The target is the mRNA interferase RelE/StbE from Bacillota: MKKTHKIIIEKKAAKFLASQPPEQQKRLARAISQLPEGNVIPLKGYKSLYRLRVGDYRIIFTIKENELLILVLSIGNRGDVYKKL

The starting binder is a 92-residue miniprotein: EEEEEDEEDEKLFILVILLILFFTIQKKVPKSAQEEVEKMFNKVLGTALKDNNPEEKAKSFVKSVLKLGYISFENYKELVEGIEYNFKKLNQ

Computed backbone of the complex, before any changes:
Amino acid sequence: MKKTHKIIIEKKAAKFLASQPPEQQKRLARAISQLPEGNVIPLKGYKSLYRLRVGDYRIIFTIKENELLILVLSIGNRGDVYKKL
Amino acid sequence: EEEEEDEEDEKLFILVILLILFFTIQKKVPKSAQEEVEKMFNKVLGTALKDNNPEEKAKSFVKSVLKLGYISFENYKELVEGIEYNFKKLNQ
């Protein structure tokens, strides 16, 4: 039986998601629920940070494999997501 | 800022936790059950944001899905742990 990662979201990322139109809220929440699957790349210069692309959105997250945890750190538009790190 | 803004921020966080929970559950339930589970979730969402115990409502929702036979007990345990982690962060 395959275990799935528990998904935890930081307050600032949740606040950004909730500020989006309802259809985008659902789109983002669905994409987050599918992590670590999706359009994911590791961030250069960081050991455990990853980026998920959802249209014009970027989601920064980390994976704690020993605990099967994914922590969503930041959500933003294309260029803005890195300014909040 | 003001206490009223803090309560609104809390409701926003709860909304996002519940949305992520819903889509996580939908991955695990049979496709034939997804419409029923969505109707159950919509009722939970409508009350959880107005009630003083949204964590308990989220856990009860997952337990109802388990009782209907749509998820395994292992899936139920994992979902409850995720709910507890997210609500613990809310209190920080």

The site has a helical part, including target K11, A14, K15, A18, A29 and S33, and a strand running from target K6 to I9. The binder's helix 1 lies mainly against the former and its helix 4 along the latter. All structures and changes in binding described here are computed predictions, not measurements. Each variant is compared with the parent sequence, the best design up to that point.

## Variant 1

What do L to Y at position 15 and L to F at position 90 do?

Result: The pair is predicted to be neutral, so the parent sequence stays. In helix 1, Y15 hydrogen-bonds to target Q25, which leucine only grazed. In helix 4, F90 loses the backbone hydrogen bond to target K11. The gain and loss may cancel, or both may be minor.

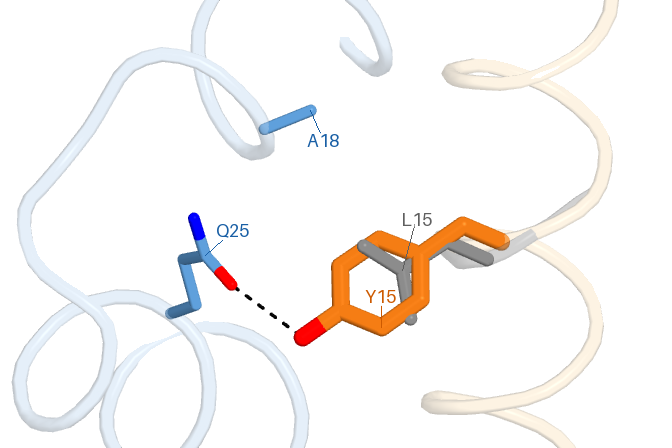
L to Y at position 15 near target A18 and Q25, with the old side chain gray, the new one orange and target residues blue. Each close-up shows one of several predicted models, with close polar atoms joined by dashes; the text goes by what most predictions agree on, which may be fewer bonds.

## Variant 2

How does the binder fare with K to Q at position 27 and Y to D at position 85?

Result: It outperforms in silico and becomes the parent sequence. Q27, in helix 1, keeps the hydrogen bond to the backbone of target S33 and adds one to its side chain. D85, in helix 4, gives up tyrosine's contact with target L69, stays against I8 and forms a salt bridge with K6. Either new polar link could be responsible.

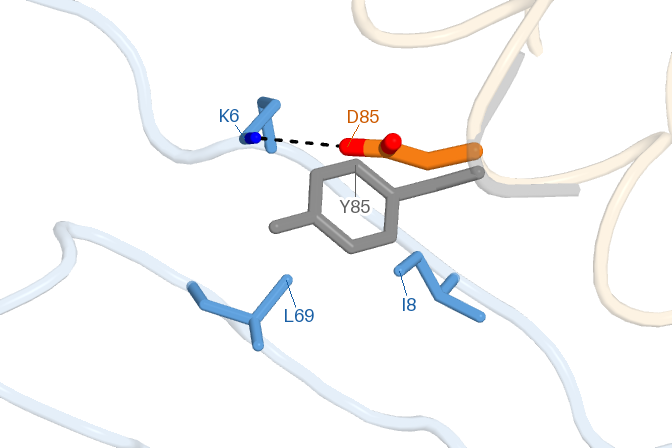
Y to D at position 85, with target K6, I8 and L69.

## Variant 3

What follows from V to A at position 16?

Result: The modelled interaction gets stronger, and A16 is carried forward. Valine touched target I9, A14, L17 and A18, whereas alanine touches only A14. However, binder L12 now reaches target K15, and binder L15 reaches A18. The smaller side chain may let helix 1 settle closer.

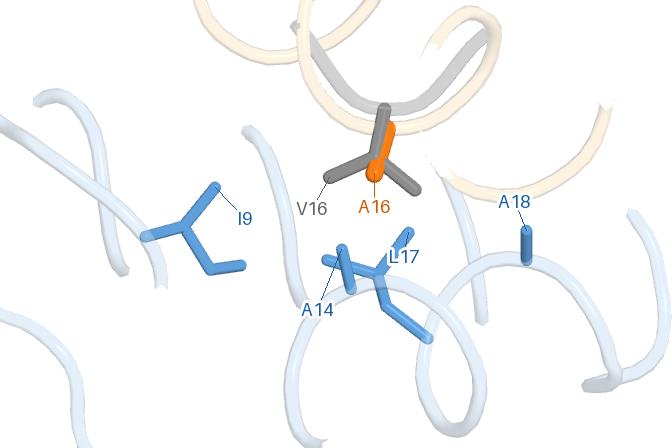
V to A at position 16, with target I9, A14, L17 and A18.

## Variant 4

What about G to T at position 82 with D to L at position 85?

Result: This combination is predicted to be beneficial and joins the parent sequence. T82, like glycine, only brushes the target strand. L85 gives up the salt bridge to target K6 but offers I8 a hydrophobic partner, while binder E81 gains contact with K6. Better nonpolar packing or a firmer helix 4 without glycine could explain the gain.

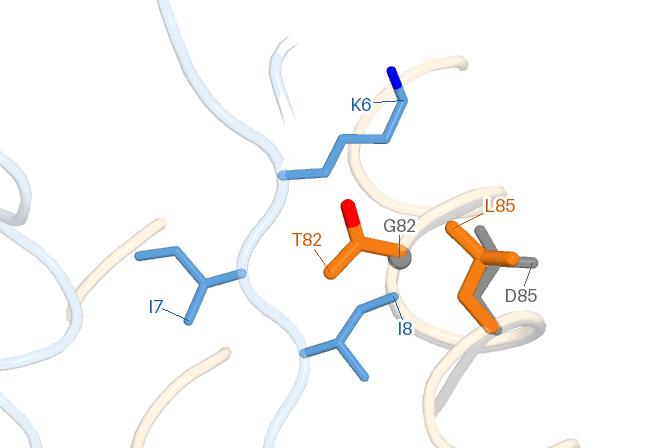
D to L at position 85 and G to T at position 82, with target K6, I7 and I8.

## Variant 5

What is the effect of F to L at position 13 and F to Y at position 23?

Result: Predicted binding is about the same, and neither is kept. L13 stays against target K11 and A14, trading I9 for K15. Y23 covers target K26, A29 and R30 as phenylalanine did, so helix 1 retains similar packing.

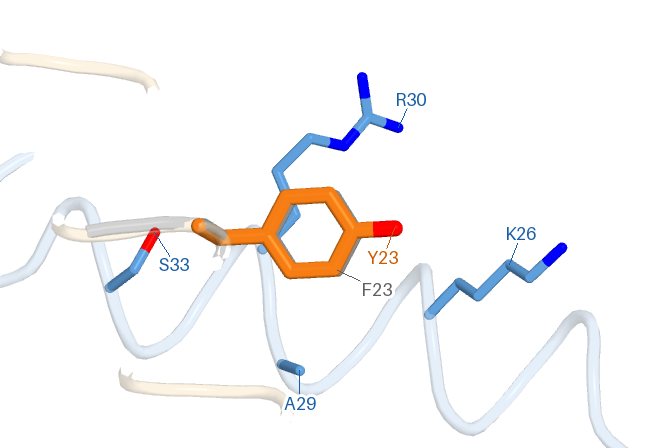
F to Y at position 23, with target K26, A29, R30 and S33.

## Variant 6

How do N to P at position 86 and K to Y at position 89 affect the design?

Result: The modelled interaction gets much weaker, and both are dropped. N86 hydrogen-bonded to the backbone of target I7 and I9, which proline cannot do, and proline may also distort helix 4. Y89 still touches target I8 but loses the salt bridge to E10. Either loss could contribute.

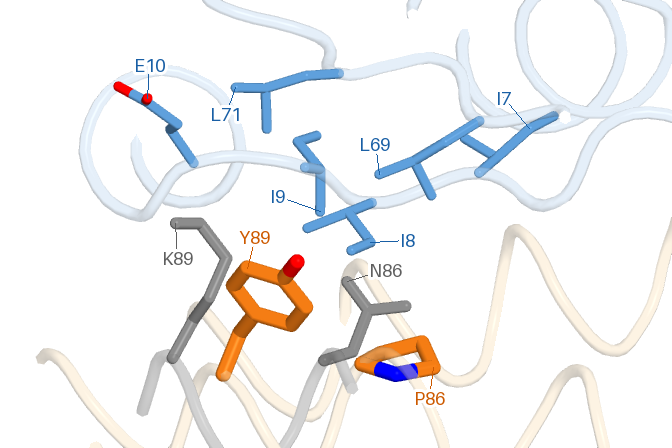
K to Y at position 89 and N to P at position 86, with target I7, I8, I9 and E10.

## Variant 7

What happens with A to F at position 16 and E to K at position 81?

Result: The variant underperforms badly in silico and is discarded. F16 reaches target I9, L17 and I32, but binder L12 loses target K15 and binder L15 loses A18, as though the ring props helix 1 away. K81 also replaces the salt bridge to target K6 with like charges side by side.

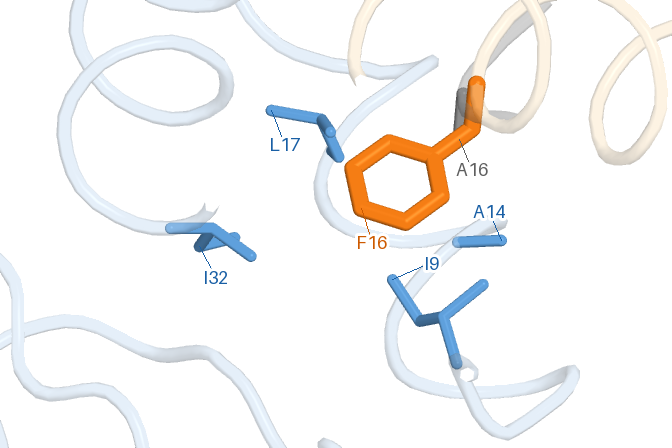
A to F at position 16, with target I9, A14, L17 and I32.

## Variant 8

What comes of L to Y at position 19 and K to W at position 89?

Result: Together they are predicted to be deleterious and are not kept. In helix 1, Y19 leans on target K26, where leucine lightly touched L17, Q25 and A29. W89 adds contact with target L71 but cannot form the salt bridge to E10, which the extra surface may not repay.

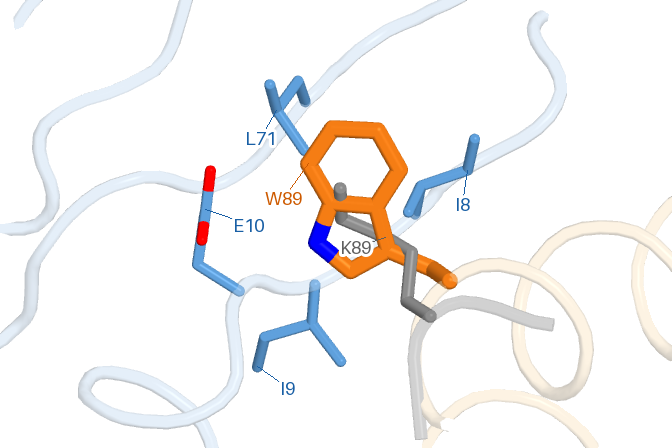
K to W at position 89, with target I8, I9, E10 and L71.

## Variant 9

What does Q to Y at position 27 do?

Result: The substitution is neutral in silico, so Q27 remains. Tyrosine keeps contact with target Q34 and exchanges the hydrogen bonds to S33 for one to E37, apparently an even trade.

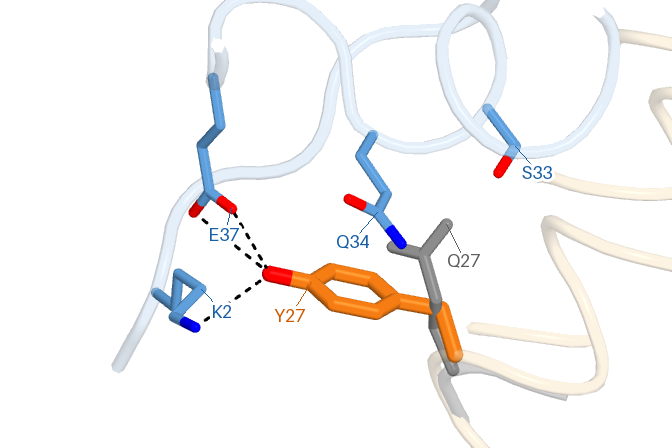
Q to Y at position 27, with target S33, Q34 and E37.

## Variant 10

How do D to Q at position 9 and N to E at position 86 fare?

Result: The modelled interaction weakens, and the parent sequence stands. Q9 reduces the salt bridge with target K15 to a hydrogen bond. E86 still bonds to the backbone of target I9 but not I7, probably because it lacks asparagine's donor group. Binder K89 gains other hydrogen bonds but loses its salt bridge to target E10.

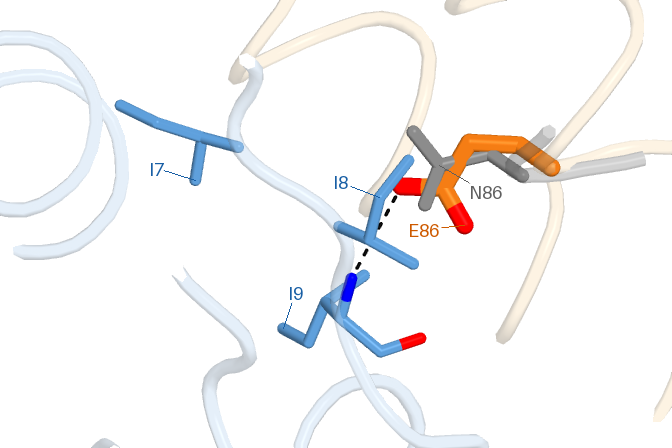
N to E at position 86, with target I7, I8 and I9.

## Variant 11

What follows from S to N at position 60?

Result: It is predicted to be neutral and is not adopted. The position lies in helix 3, where neither side chain makes lasting contact with the target.

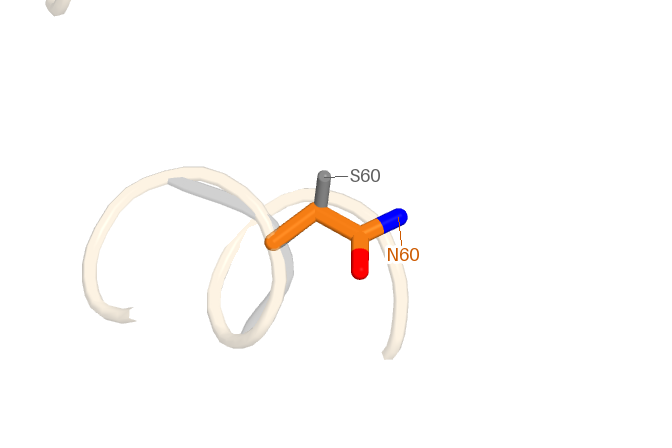
S to N at position 60, with no target residue close enough to draw.

## Variant 12

What about L to G at position 90?

Result: The modelled interaction is essentially unchanged, and L90 stays. The hydrogen bond to target K11 comes from the binder's backbone, so glycine makes it too.

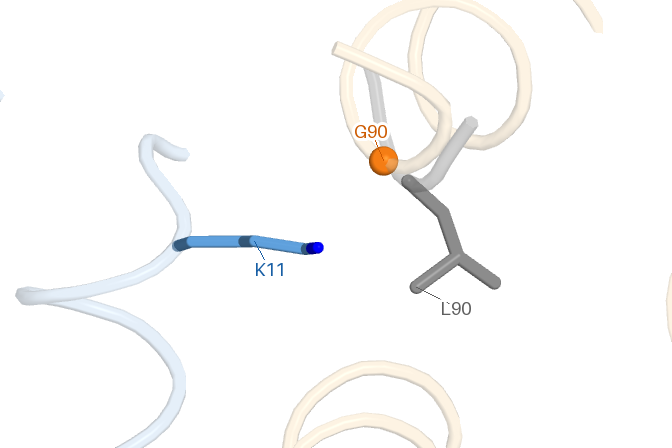
L to G at position 90, with target K11.

## Variant 13

What is the effect of L to K at position 12 and A to T at position 16?

Result: The variant matches the parent sequence in silico without replacing it. K12 lies against target K15 and A18 as leucine did. T16 adds contact with target I9 and L17 and a hydrogen bond to the backbone of A14, which may compensate for its extra bulk.

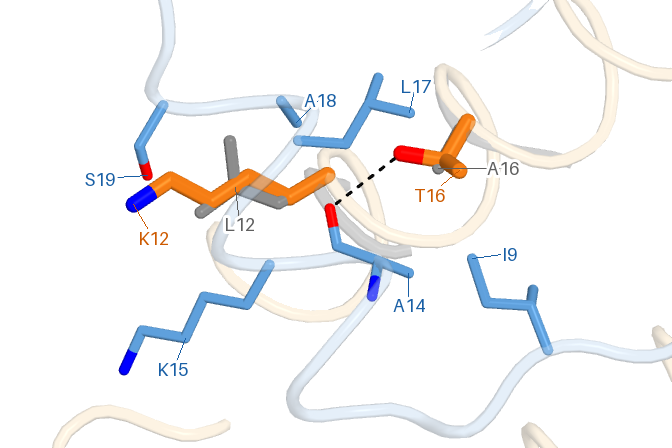
L to K at position 12 and A to T at position 16, with target I9, A14, K15, L17 and A18.

## Variant 14

How does E to Q at position 81 affect the design?

Result: The prediction is neutral, so E81 is retained. Glutamine hydrogen-bonds to target K6 in place of the salt bridge, suggesting that an uncharged polar partner suffices.

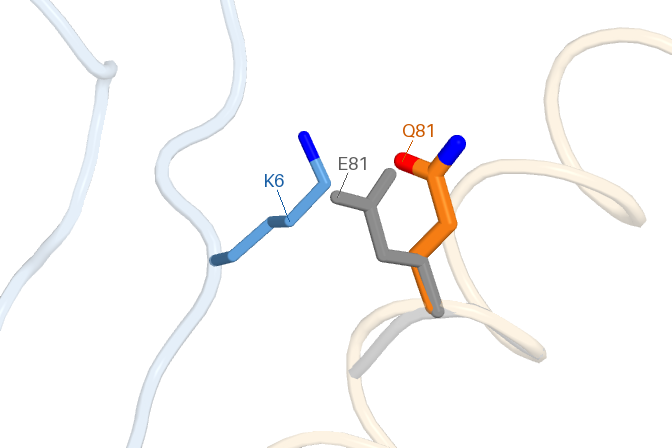
E to Q at position 81, with target K6.

## Variant 15

What does F to Y at position 23 do by itself?

Result: It is predicted to be neutral, and F23 stays. Both rings rest against target K26, A29 and R30, and the hydroxyl finds no new partner.

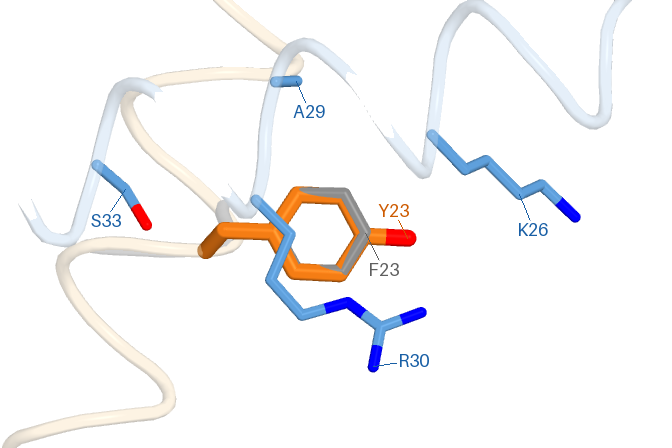
F to Y at position 23, with target K26, A29, R30 and S33.

## Variant 16

What happens with L to I at position 12 and F to M at position 23?

Result: The pair is predicted to be strongly deleterious and is dropped. Both residues keep their target neighbours, and although binder D9 loses packing against target K15, the contacts do not explain so large a fall. Losing the flat ring at 23 or placing a beta-branched residue in the helix at 12 might be responsible.

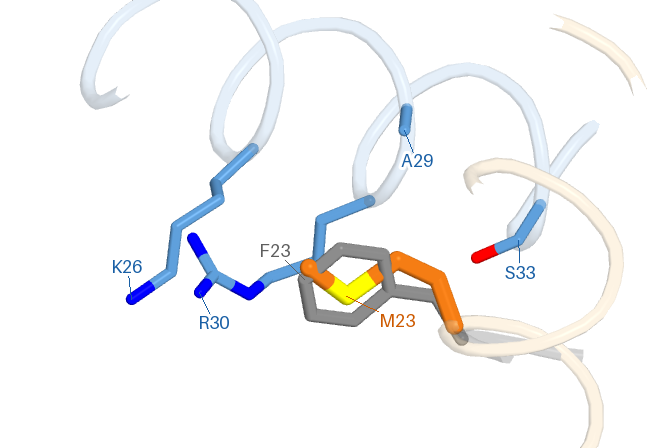
F to M at position 23, with target K26, A29, R30 and S33.

## Variant 17

What comes of I to T at position 20?

Result: The modelled interaction gets weaker, so I20 stays. Isoleucine sits in a hydrophobic patch formed by target I9, A29 and I32. Threonine touches I9 and S33 but loses A29 and I32, and is probably too small and polar to fill the space.

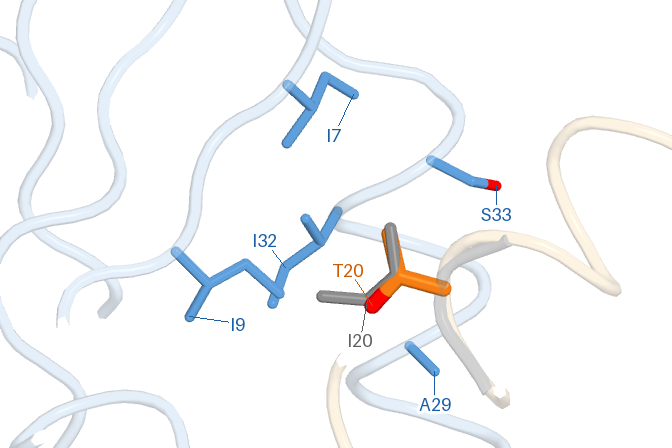
I to T at position 20, with target I9, A29, I32 and S33.

## Variant 18

How do L to V at position 19 and L to K at position 90 fare?

Result: The variant underperforms in silico and is set aside. V19 rests against target A29, giving up light contact with L17 and Q25. K90 keeps the backbone hydrogen bond to target K11, though its charge may be unwelcome there. The contacts point to no clear cause.

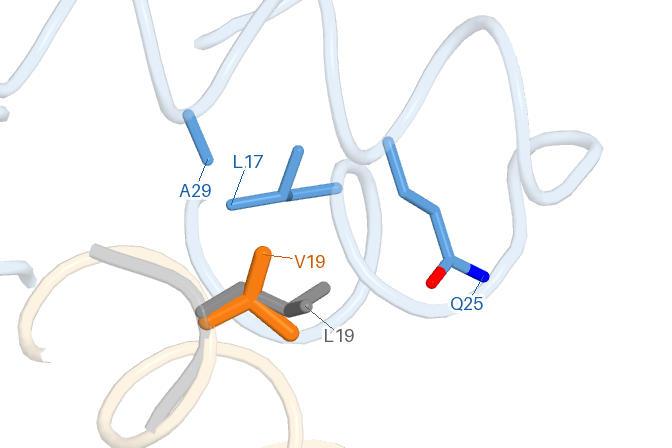
L to V at position 19, with target L17, Q25 and A29.

## The overall best

Variant 4, carrying A16, Q27, T82 and L85, has a confidently modelled interface and far outperforms the starting binder in silico: EEEEEDEEDEKLFILAILLILFFTIQQKVPKSAQEEVEKMFNKVLGTALKDNNPEEKAKSFVKSVLKLGYISFENYKELVETIELNFKKLNQ

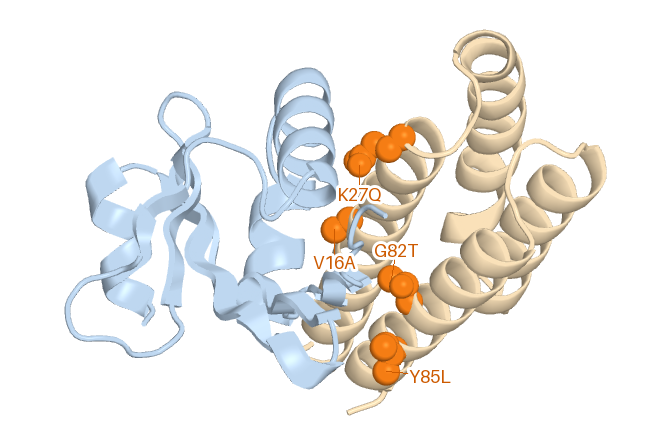
The whole final complex, with the target pale blue, the binder pale orange and side chains that differ from the start as orange spheres.

## What the target wants

In binder helix 1, the predictions favor a small residue at 16 facing target A14, a hydrophobic isoleucine at 20 against I9, A29 and I32, and a hydrogen-bonding residue at 27. An aromatic ring at 23, over target K26, A29 and R30, also seems preferred. In helix 4, they favor asparagine at 86 to bond with the target strand's backbone, leucine at 85 against I8 (tested together with T82), and glutamate or glutamine at 81 beside K6. The salt bridges from binder D9 to target K15 and binder K89 to target E10 look worth keeping. Positions 60 and 90 appear more forgiving.

The predictions disfavor shrinking I20 to a polar residue. On the less certain evidence of paired substitutions, they also argue against a bulky ring at 16, replacing L19, positive charge at 81, proline or glutamate at 86, aromatics at 89, and I12 combined with M23.